A tryptophan on a strand of ADP-ribose pyrophosphatase from Lacticaseibacillus brantae marks the target site, alongside a second tryptophan and loops rich in lysine and arginine. All structures and outcomes here are computed, and none has been tested experimentally.

Target sequence: MSELAQAYTLILVETPAGILLINRKKPPYRGLWNALGGKIEPDETPKAGAQRELVEESGLTLTAAKLQANGVVHWYVDGQFRADLYLFSGTTTQTGAWPLMTREGLLAAVDREWLTAPDNLGIVADLKALLPRWLAGEQHAYRSDFTGTKFESLVIADD

Starting binder, a 90-residue minibinder: MTEEEREDLEIKKFNKMLKIVEKKDPNIFEKDGKAEISSAMVRAFTDEDGGKITPEKIKKYENLKEVLKKAFGGDEKLAEELMEELLEVQ

Here is the predicted structure of the unmutated complex.
């Protein structure tokens, strides 16, 4: 196993106001909507990392039982493995004071129909590709490929 | 002013700007299409140029005004008034 491998979590939580997303205020994705999430710490399971990042970024709490795993993305850039992205989702009745700018970015709850519209260009490209299966509750291994910062493809890579 | 204090001030200003827009229509951020206002505001008011007015920043302001106009039913006068209020927060 590579001890230099990076692991990140990505989290979609449905709230009464819609699906919670973040618009990061720093490059490279400034002005585009992305899932909440962040780096998984060395002594942390992916699910524990997802719980921690959700609290840190939004103030929402979900127990492990309420946080569904949706698989992993093996992220490649220029043909080289960069990191695993662990996918999670959940539903809550909790509310927040959204939209709200924070140190991590602008939090907002968006309508599912807006989020999944085929002509929506406001979403980070790899997230847009993940959404159909992720929102359907599917759990897969995926492979994403980028050339530099350009998203090229997302495919199911179960096995 | 420290970088942390500057960032805190920018966050407070941004949240004040969100309240200004929400005051014009309390439902503006609850329904479809409003993510565009939020994204346009992030682009206009969080760039890394330290407050410099560049041609690119002017284009971002113009884009935000157009997004506001569309969100408010094509009301150009309201969009201009909103832009003035938002820029004054800066």
């Amino acid at each position: 196993m590579s001890e230099l491998a990076q692991a990140y979590t990505l989290i979609l939580v449905e709230t009464p106001a819609g699906i919670l997303l973040i618009n990061r205020k720093k490059p490279p994705y400034r002005g585009l909507w992305n899932a909440l999430g962040g780096k998984i710490e060395p002594d942390e399971t992916p699910k524990a990392g997802a719980q921690r990042e959700l609290v840190e970024e939004s103030g929402l709490t979900l127990t492990a039982a309420k946080l569904q795993a949706n698989g992993v993305v093996h992220w490649y850039v220029d043909g080289q493995f960069r990191a695993d992205l662990y996918l999670f989702s959940g539903t809550t009745t909790q509310t927040g004071a959204w939209p709200l700018m924070t140190r991590e970015g602008l939090l907002a709850a968006v309508d599912r129909e807006w989020l999944t519209a085929p002509d929506n260009l406001g979403i980070v490209a790899d997230l847009k590709a993940l959404l159909p299966r992720w929102l359907a509750g599917e759990q897969h291994a995926y492979r994403s490929d980028f050339t530099g910062t350009k998203f090229e493809s997302l495919v199911i890579a179960d096995d | 002013m420290t970088e942390e204090e500057r960032e805190d001030l920018e966050i407070k200003k941004f949240n004040k700007m969100l309240k200004i827009v929400e005051k014009k229509d309390p439902n503006i951020f609850e329904k479809d299409g409003k993510a565009e206002i939020s994204s346009a505001m992030v682009r206009a008011f969080t760039d890394e140029d330290g407050g410099k007015i560049t041609p690119e920043k002017i284009k971002k302001y113009e884009n935000l005004k157009e997004v506001l106009k569309k969100a408010f039913g094509g009301d150009e006068k309201l969009a201009e008034e909103l832009m003035e209020e938002l820029l004054e927060v800066q």

Each step makes one substitution in the reference, the best binder so far.

The first step is Phe14Met, in helix 1, where the phenylalanine rests against the target's Met101 and Leu106. Given this substitution, the model expects greatly diminished binding. Methionine reaches only Met101, which suggests that the broad, rigid ring is better at spanning this hydrophobic patch.

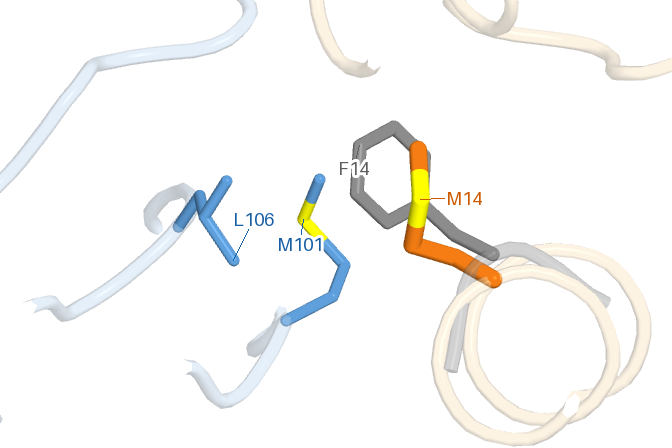
Phe14Met beside the target's Met101 and Leu106, with the old side chain gray, the new one orange and target residues blue. In every panel, a dashed line is a polar contact in that particular model; the text counts only contacts that most of the models share.

Lys34Ala shortens a helix 2 residue that has no steady contact with the target. Predicted affinity increases, and this design becomes the reference. Alanine makes no steady contact either, but binder Thr46 gains a hydrogen bond to target Arg30, and binder Asp32 no longer sits near the like-charged target Asp111. The benefit is probably indirect, perhaps reflecting alanine's preference for helices.

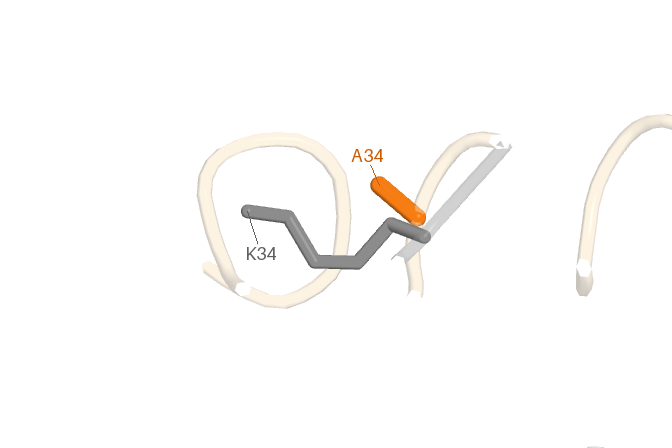
Lys34Ala, with no target residue near enough to draw.

Arg43Met replaces a helix 2 arginine that lies against target Gly31 and hydrogen bonds to its backbone. Modelled binding holds, and the reference stays. Methionine packs against the target's Gly31 and Arg30 and bonds to Arg30 through its own backbone, plausibly offsetting the lost bond.

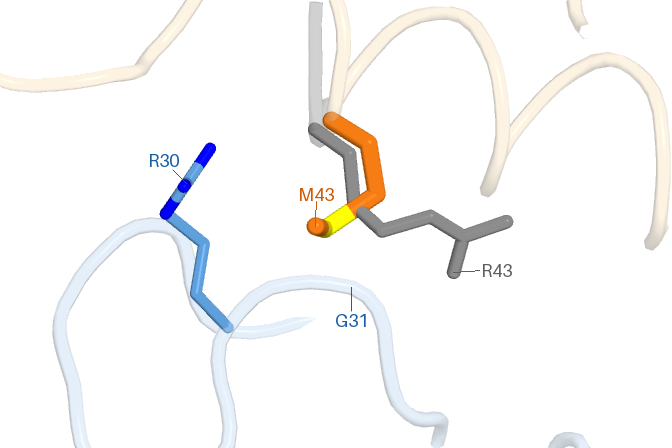
Arg43Met beside the target's Arg30 and Gly31.

Consider Asp47Thr, at a binder loop position that only grazes target Arg30. Predicted affinity is neither raised nor lowered, so Asp47 remains. Threonine is just as peripheral, and the negative charge appears to contribute little here.

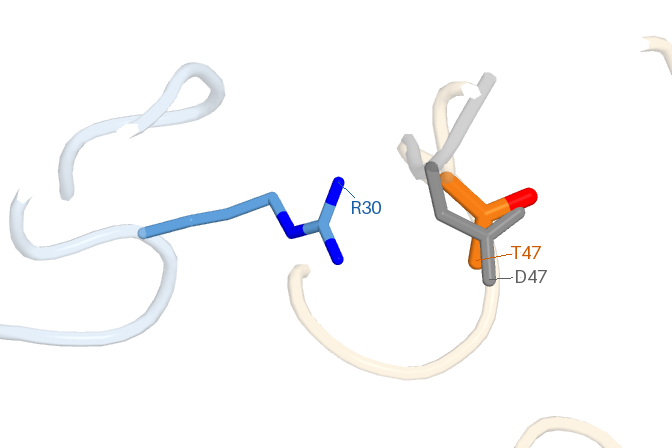
Asp47Thr near the target's Arg30.

Next door, Thr46Asp changes a loop residue that leans on target Lys25 and hydrogen bonds to Arg30. The binder is now predicted to bind less readily. Aspartate touches Arg30 but loses both the bond and the Lys25 contact, while binder Ser39 loses its bond to the backbone of target Gly31. Complementary charge does not seem to replace threonine's fit.

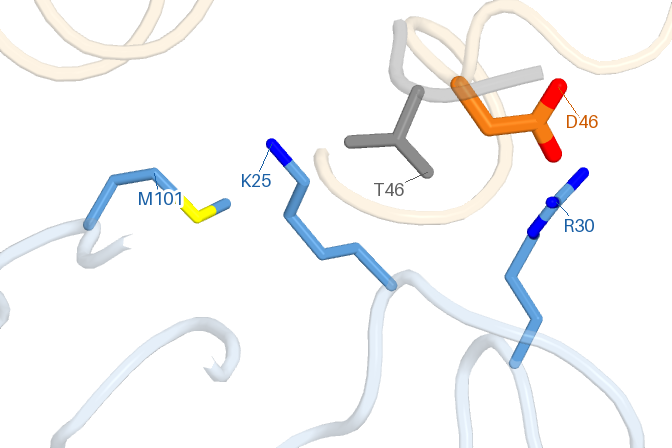
Thr46Asp with the target's Lys25, Arg30 and Met101.

Thr46Gln puts a longer, neutral side chain in place of the same threonine and its contacts with target Lys25 and Arg30. The model expects diminished binding. Glutamine lies against target Met101 instead, so it may be too long to sit where threonine does.

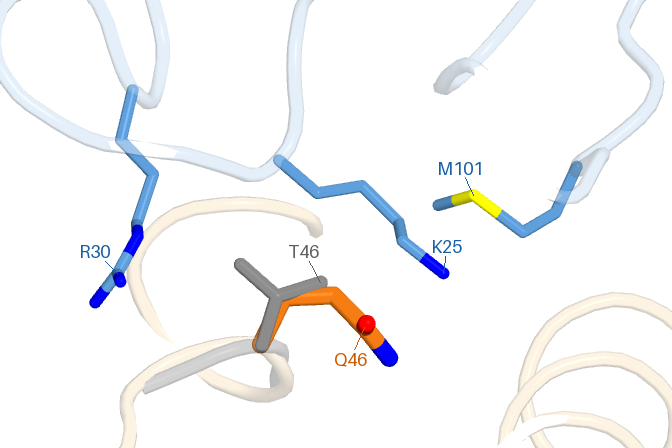
Thr46Gln with the target's Lys25, Arg30 and Met101.

Leu18Ser substitutes a small polar residue for the helix 1 leucine that covers target Pro99. Computed affinity decreases sharply. The model cannot place the binder with confidence, so no new contacts can be described. Nonpolar cover over the proline is probably an important anchor.

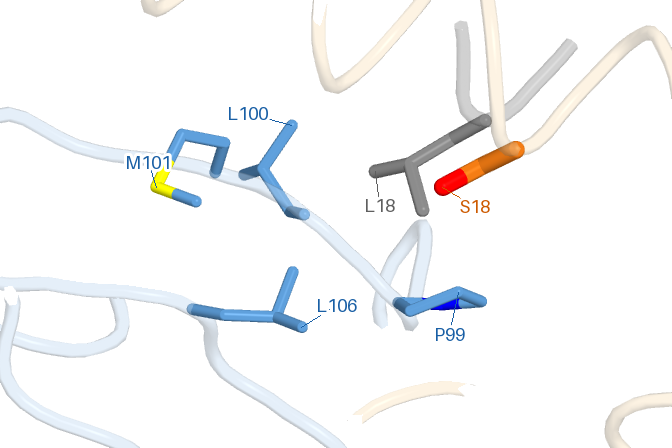
Leu18Ser with the target's Pro99, Leu100, Met101 and Leu106.

Glu36Ser trims a helix 2 glutamate that packs against target Trp114 and hydrogen bonds to it. Predicted binding worsens. Serine makes no steady contact, and the bond from binder Thr46 to target Arg30 also disappears. Leaving Trp114 less covered may account for part of the cost.

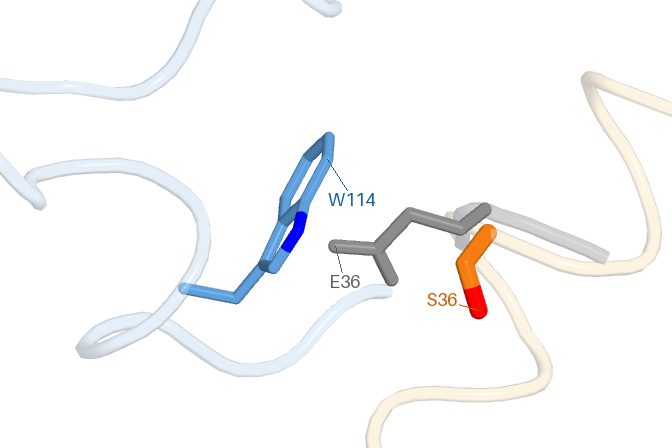
Glu36Ser beside the target's Trp114.

Consider Glu22Asp, in helix 1, where the glutamate just brushes target Pro99. Relative to the reference, modelled affinity is lowered. Aspartate has no steady target contact, and binder Ser39 loses a hydrogen bond to target Trp33. So faint an original contact hardly explains the result, though aspartate's poorer fit in helices might contribute.

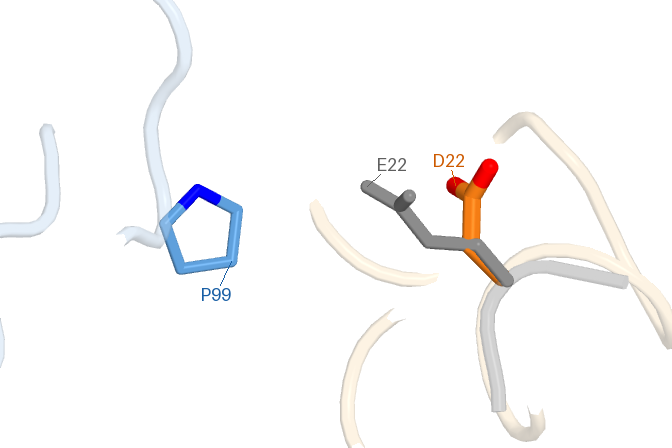
Glu22Asp near the target's Pro99.

Thr46Ser removes only a methyl group from the threonine that meets target Lys25 and Arg30. The binder is expected to bind far less readily. Serine loses the Lys25 contact and scarcely reaches Arg30, despite keeping a hydroxyl. Every replacement tried here gives up Lys25, suggesting that threonine's compact, branched shape seats this loop.

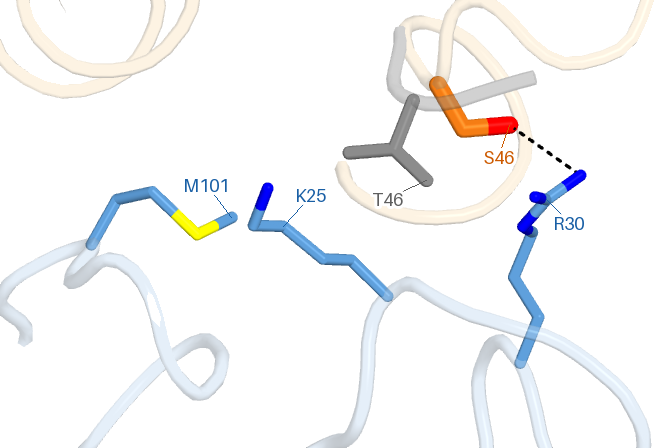
Thr46Ser with the target's Lys25, Arg30 and Met101.

Glu36Asp keeps the charge but shortens the side chain that packs on and bonds to target Trp114. The model expects diminished binding. Aspartate retains both interactions, so local contacts do not explain the decline. As with serine at this position, binder Thr46 loses its bond to target Arg30, hinting at a wider shift.

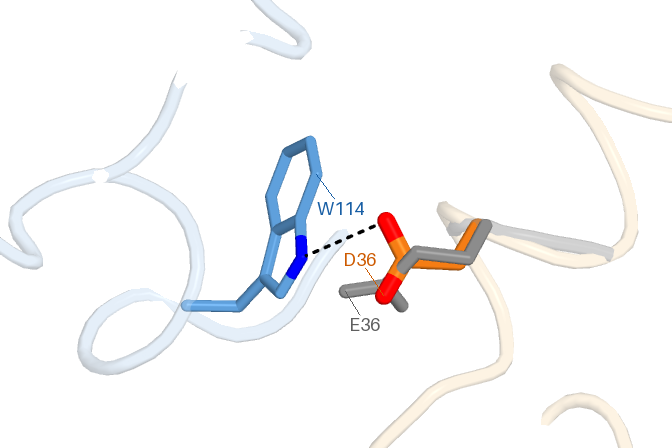
Glu36Asp beside the target's Trp114.

Ser38Met lengthens a helix 2 residue that touches only target Trp33. Predicted affinity increases, and the substitution joins Lys34Ala in the reference. Methionine keeps Trp33 and extends to the target's Pro99, Leu106 and Ala108, probably filling a hydrophobic hollow that serine leaves open. Binder Glu7 adds a salt bridge to target Lys26, and binder Thr46 trades its Arg30 bond for one to the backbone of target Lys25.

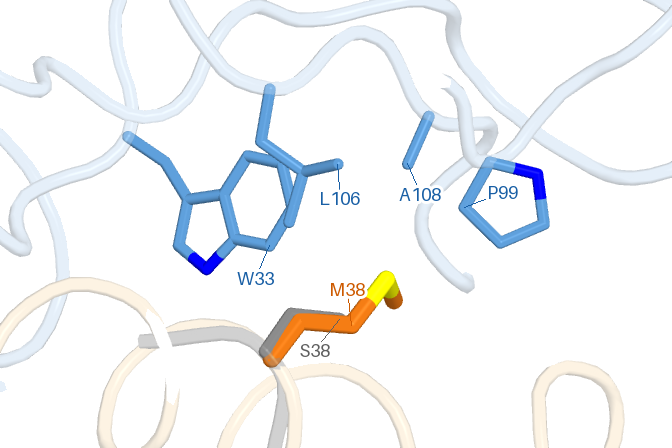
Ser38Met among the target's Trp33, Pro99, Leu106 and Ala108.

Ser39Thr adds a methyl to a helix 2 serine that hydrogen bonds to the target's Asn23, Trp33 and Gly31 backbone. Modelled binding holds, leaving the reference unchanged. Threonine gives up Gly31 but still bonds to Asn23 and Trp33, which appears sufficient.

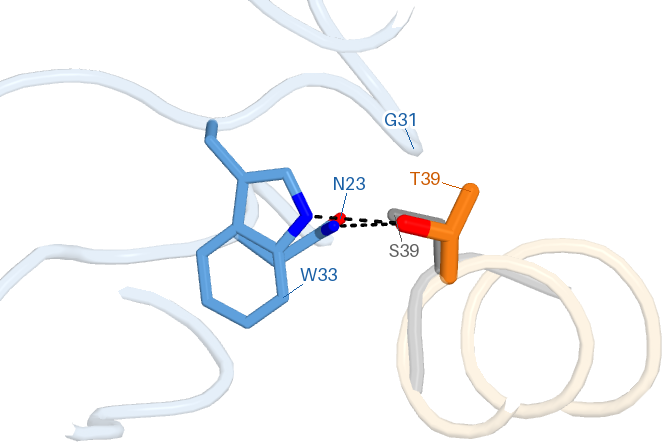
Ser39Thr with the target's Asn23, Gly31 and Trp33.

Consider Glu36Pro, again replacing the glutamate that packs on and bonds to target Trp114. Predicted affinity is neither raised nor lowered, and Glu36 stays. Proline packs against the tryptophan without a hydrogen bond, so that bond seems dispensable, at least with Met38 in the binder. Its position near the start of helix 2 may make proline tolerable.

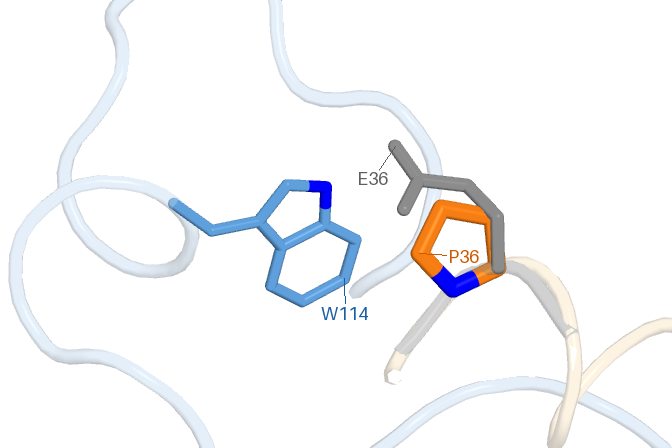
Glu36Pro beside the target's Trp114.

Ser39Val places a nonpolar side chain where serine bonds to the target's Asn23, Trp33 and Gly31. The binder is now expected to bind much less readily. Valine touches Trp33 but makes none of those bonds. Since threonine is similar in shape and is tolerated, the missing hydroxyl is the likely cause.

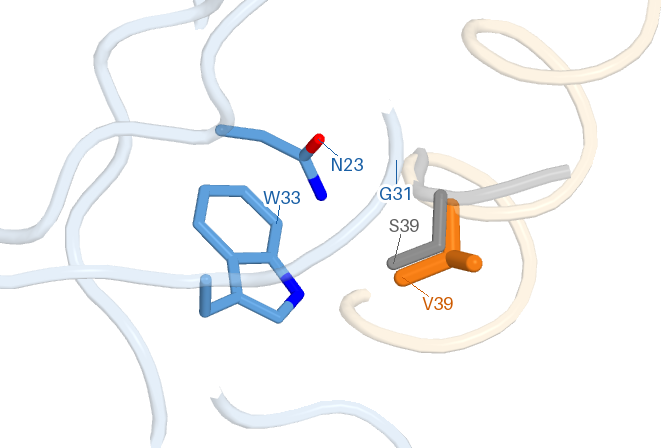
Ser39Val with the target's Asn23, Gly31 and Trp33.

Val42Thr introduces a hydroxyl into a helix 2 residue nestled against the target's Asn23, Lys25, Gly31 and Leu106. The model expects essentially unaltered binding, and the reference stands. Threonine loses Leu106, keeps the other neighbours and hydrogen bonds to Asn23, apparently an even exchange.

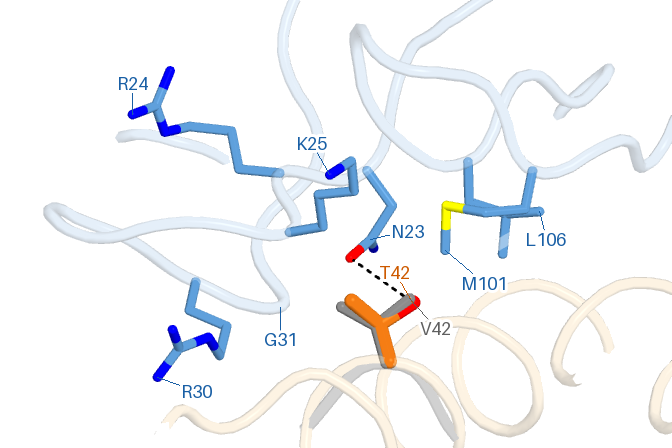
Val42Thr among target residues including Asn23, Lys25, Gly31 and Leu106.

The best design overall carries Lys34Ala and Ser38Met. Its interface is modelled with confidence, and it is predicted to bind far better than the starting binder.

Final sequence: MTEEEREDLEIKKFNKMLKIVEKKDPNIFEKDGAAEIMSAMVRAFTDEDGGKITPEKIKKYENLKEVLKKAFGGDEKLAEELMEELLEVQ

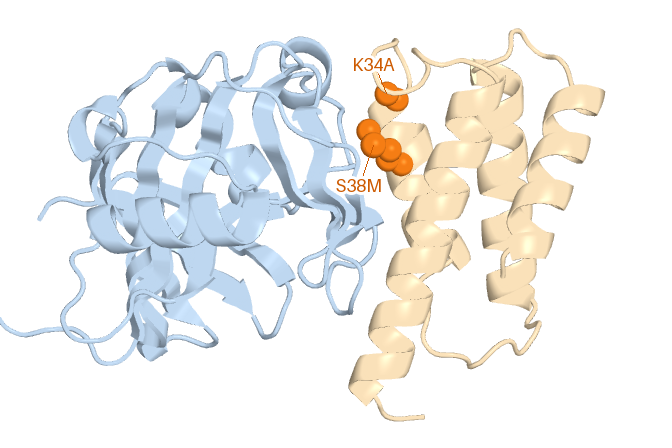
The final complex, with the target pale blue, the binder pale orange and the side chains that differ from the start as orange spheres.

Against this target, the predictions favor a well-filled hydrophobic centre. The binder's Phe14 spans target Met101 and Leu106, its Leu18 covers target Pro99, and its Met38 reaches from target Trp33 to Pro99, Leu106 and Ala108. Beside this centre, binder position 39 needs a hydroxyl for target Asn23 and Trp33, position 42 accepts valine or threonine, and position 46 does best with threonine against target Lys25. Glutamate or proline at binder position 36 suits target Trp114, and alanine is preferred to lysine at 34, while positions 43 and 47 accept the uncharged residues tried. The binder's Glu4, Glu7 and Asp8 form salt bridges with target Arg103, and Ile11 and Asn15 meet target Met101, though no step tests these residues.

The predictions argue most strongly against losing the ring at binder position 14, the nonpolar bulk at 18, the hydroxyl at 39 or the methyl at 46. They also disfavor aspartate at 22, 36 or 46, serine at 36 and glutamine at 46.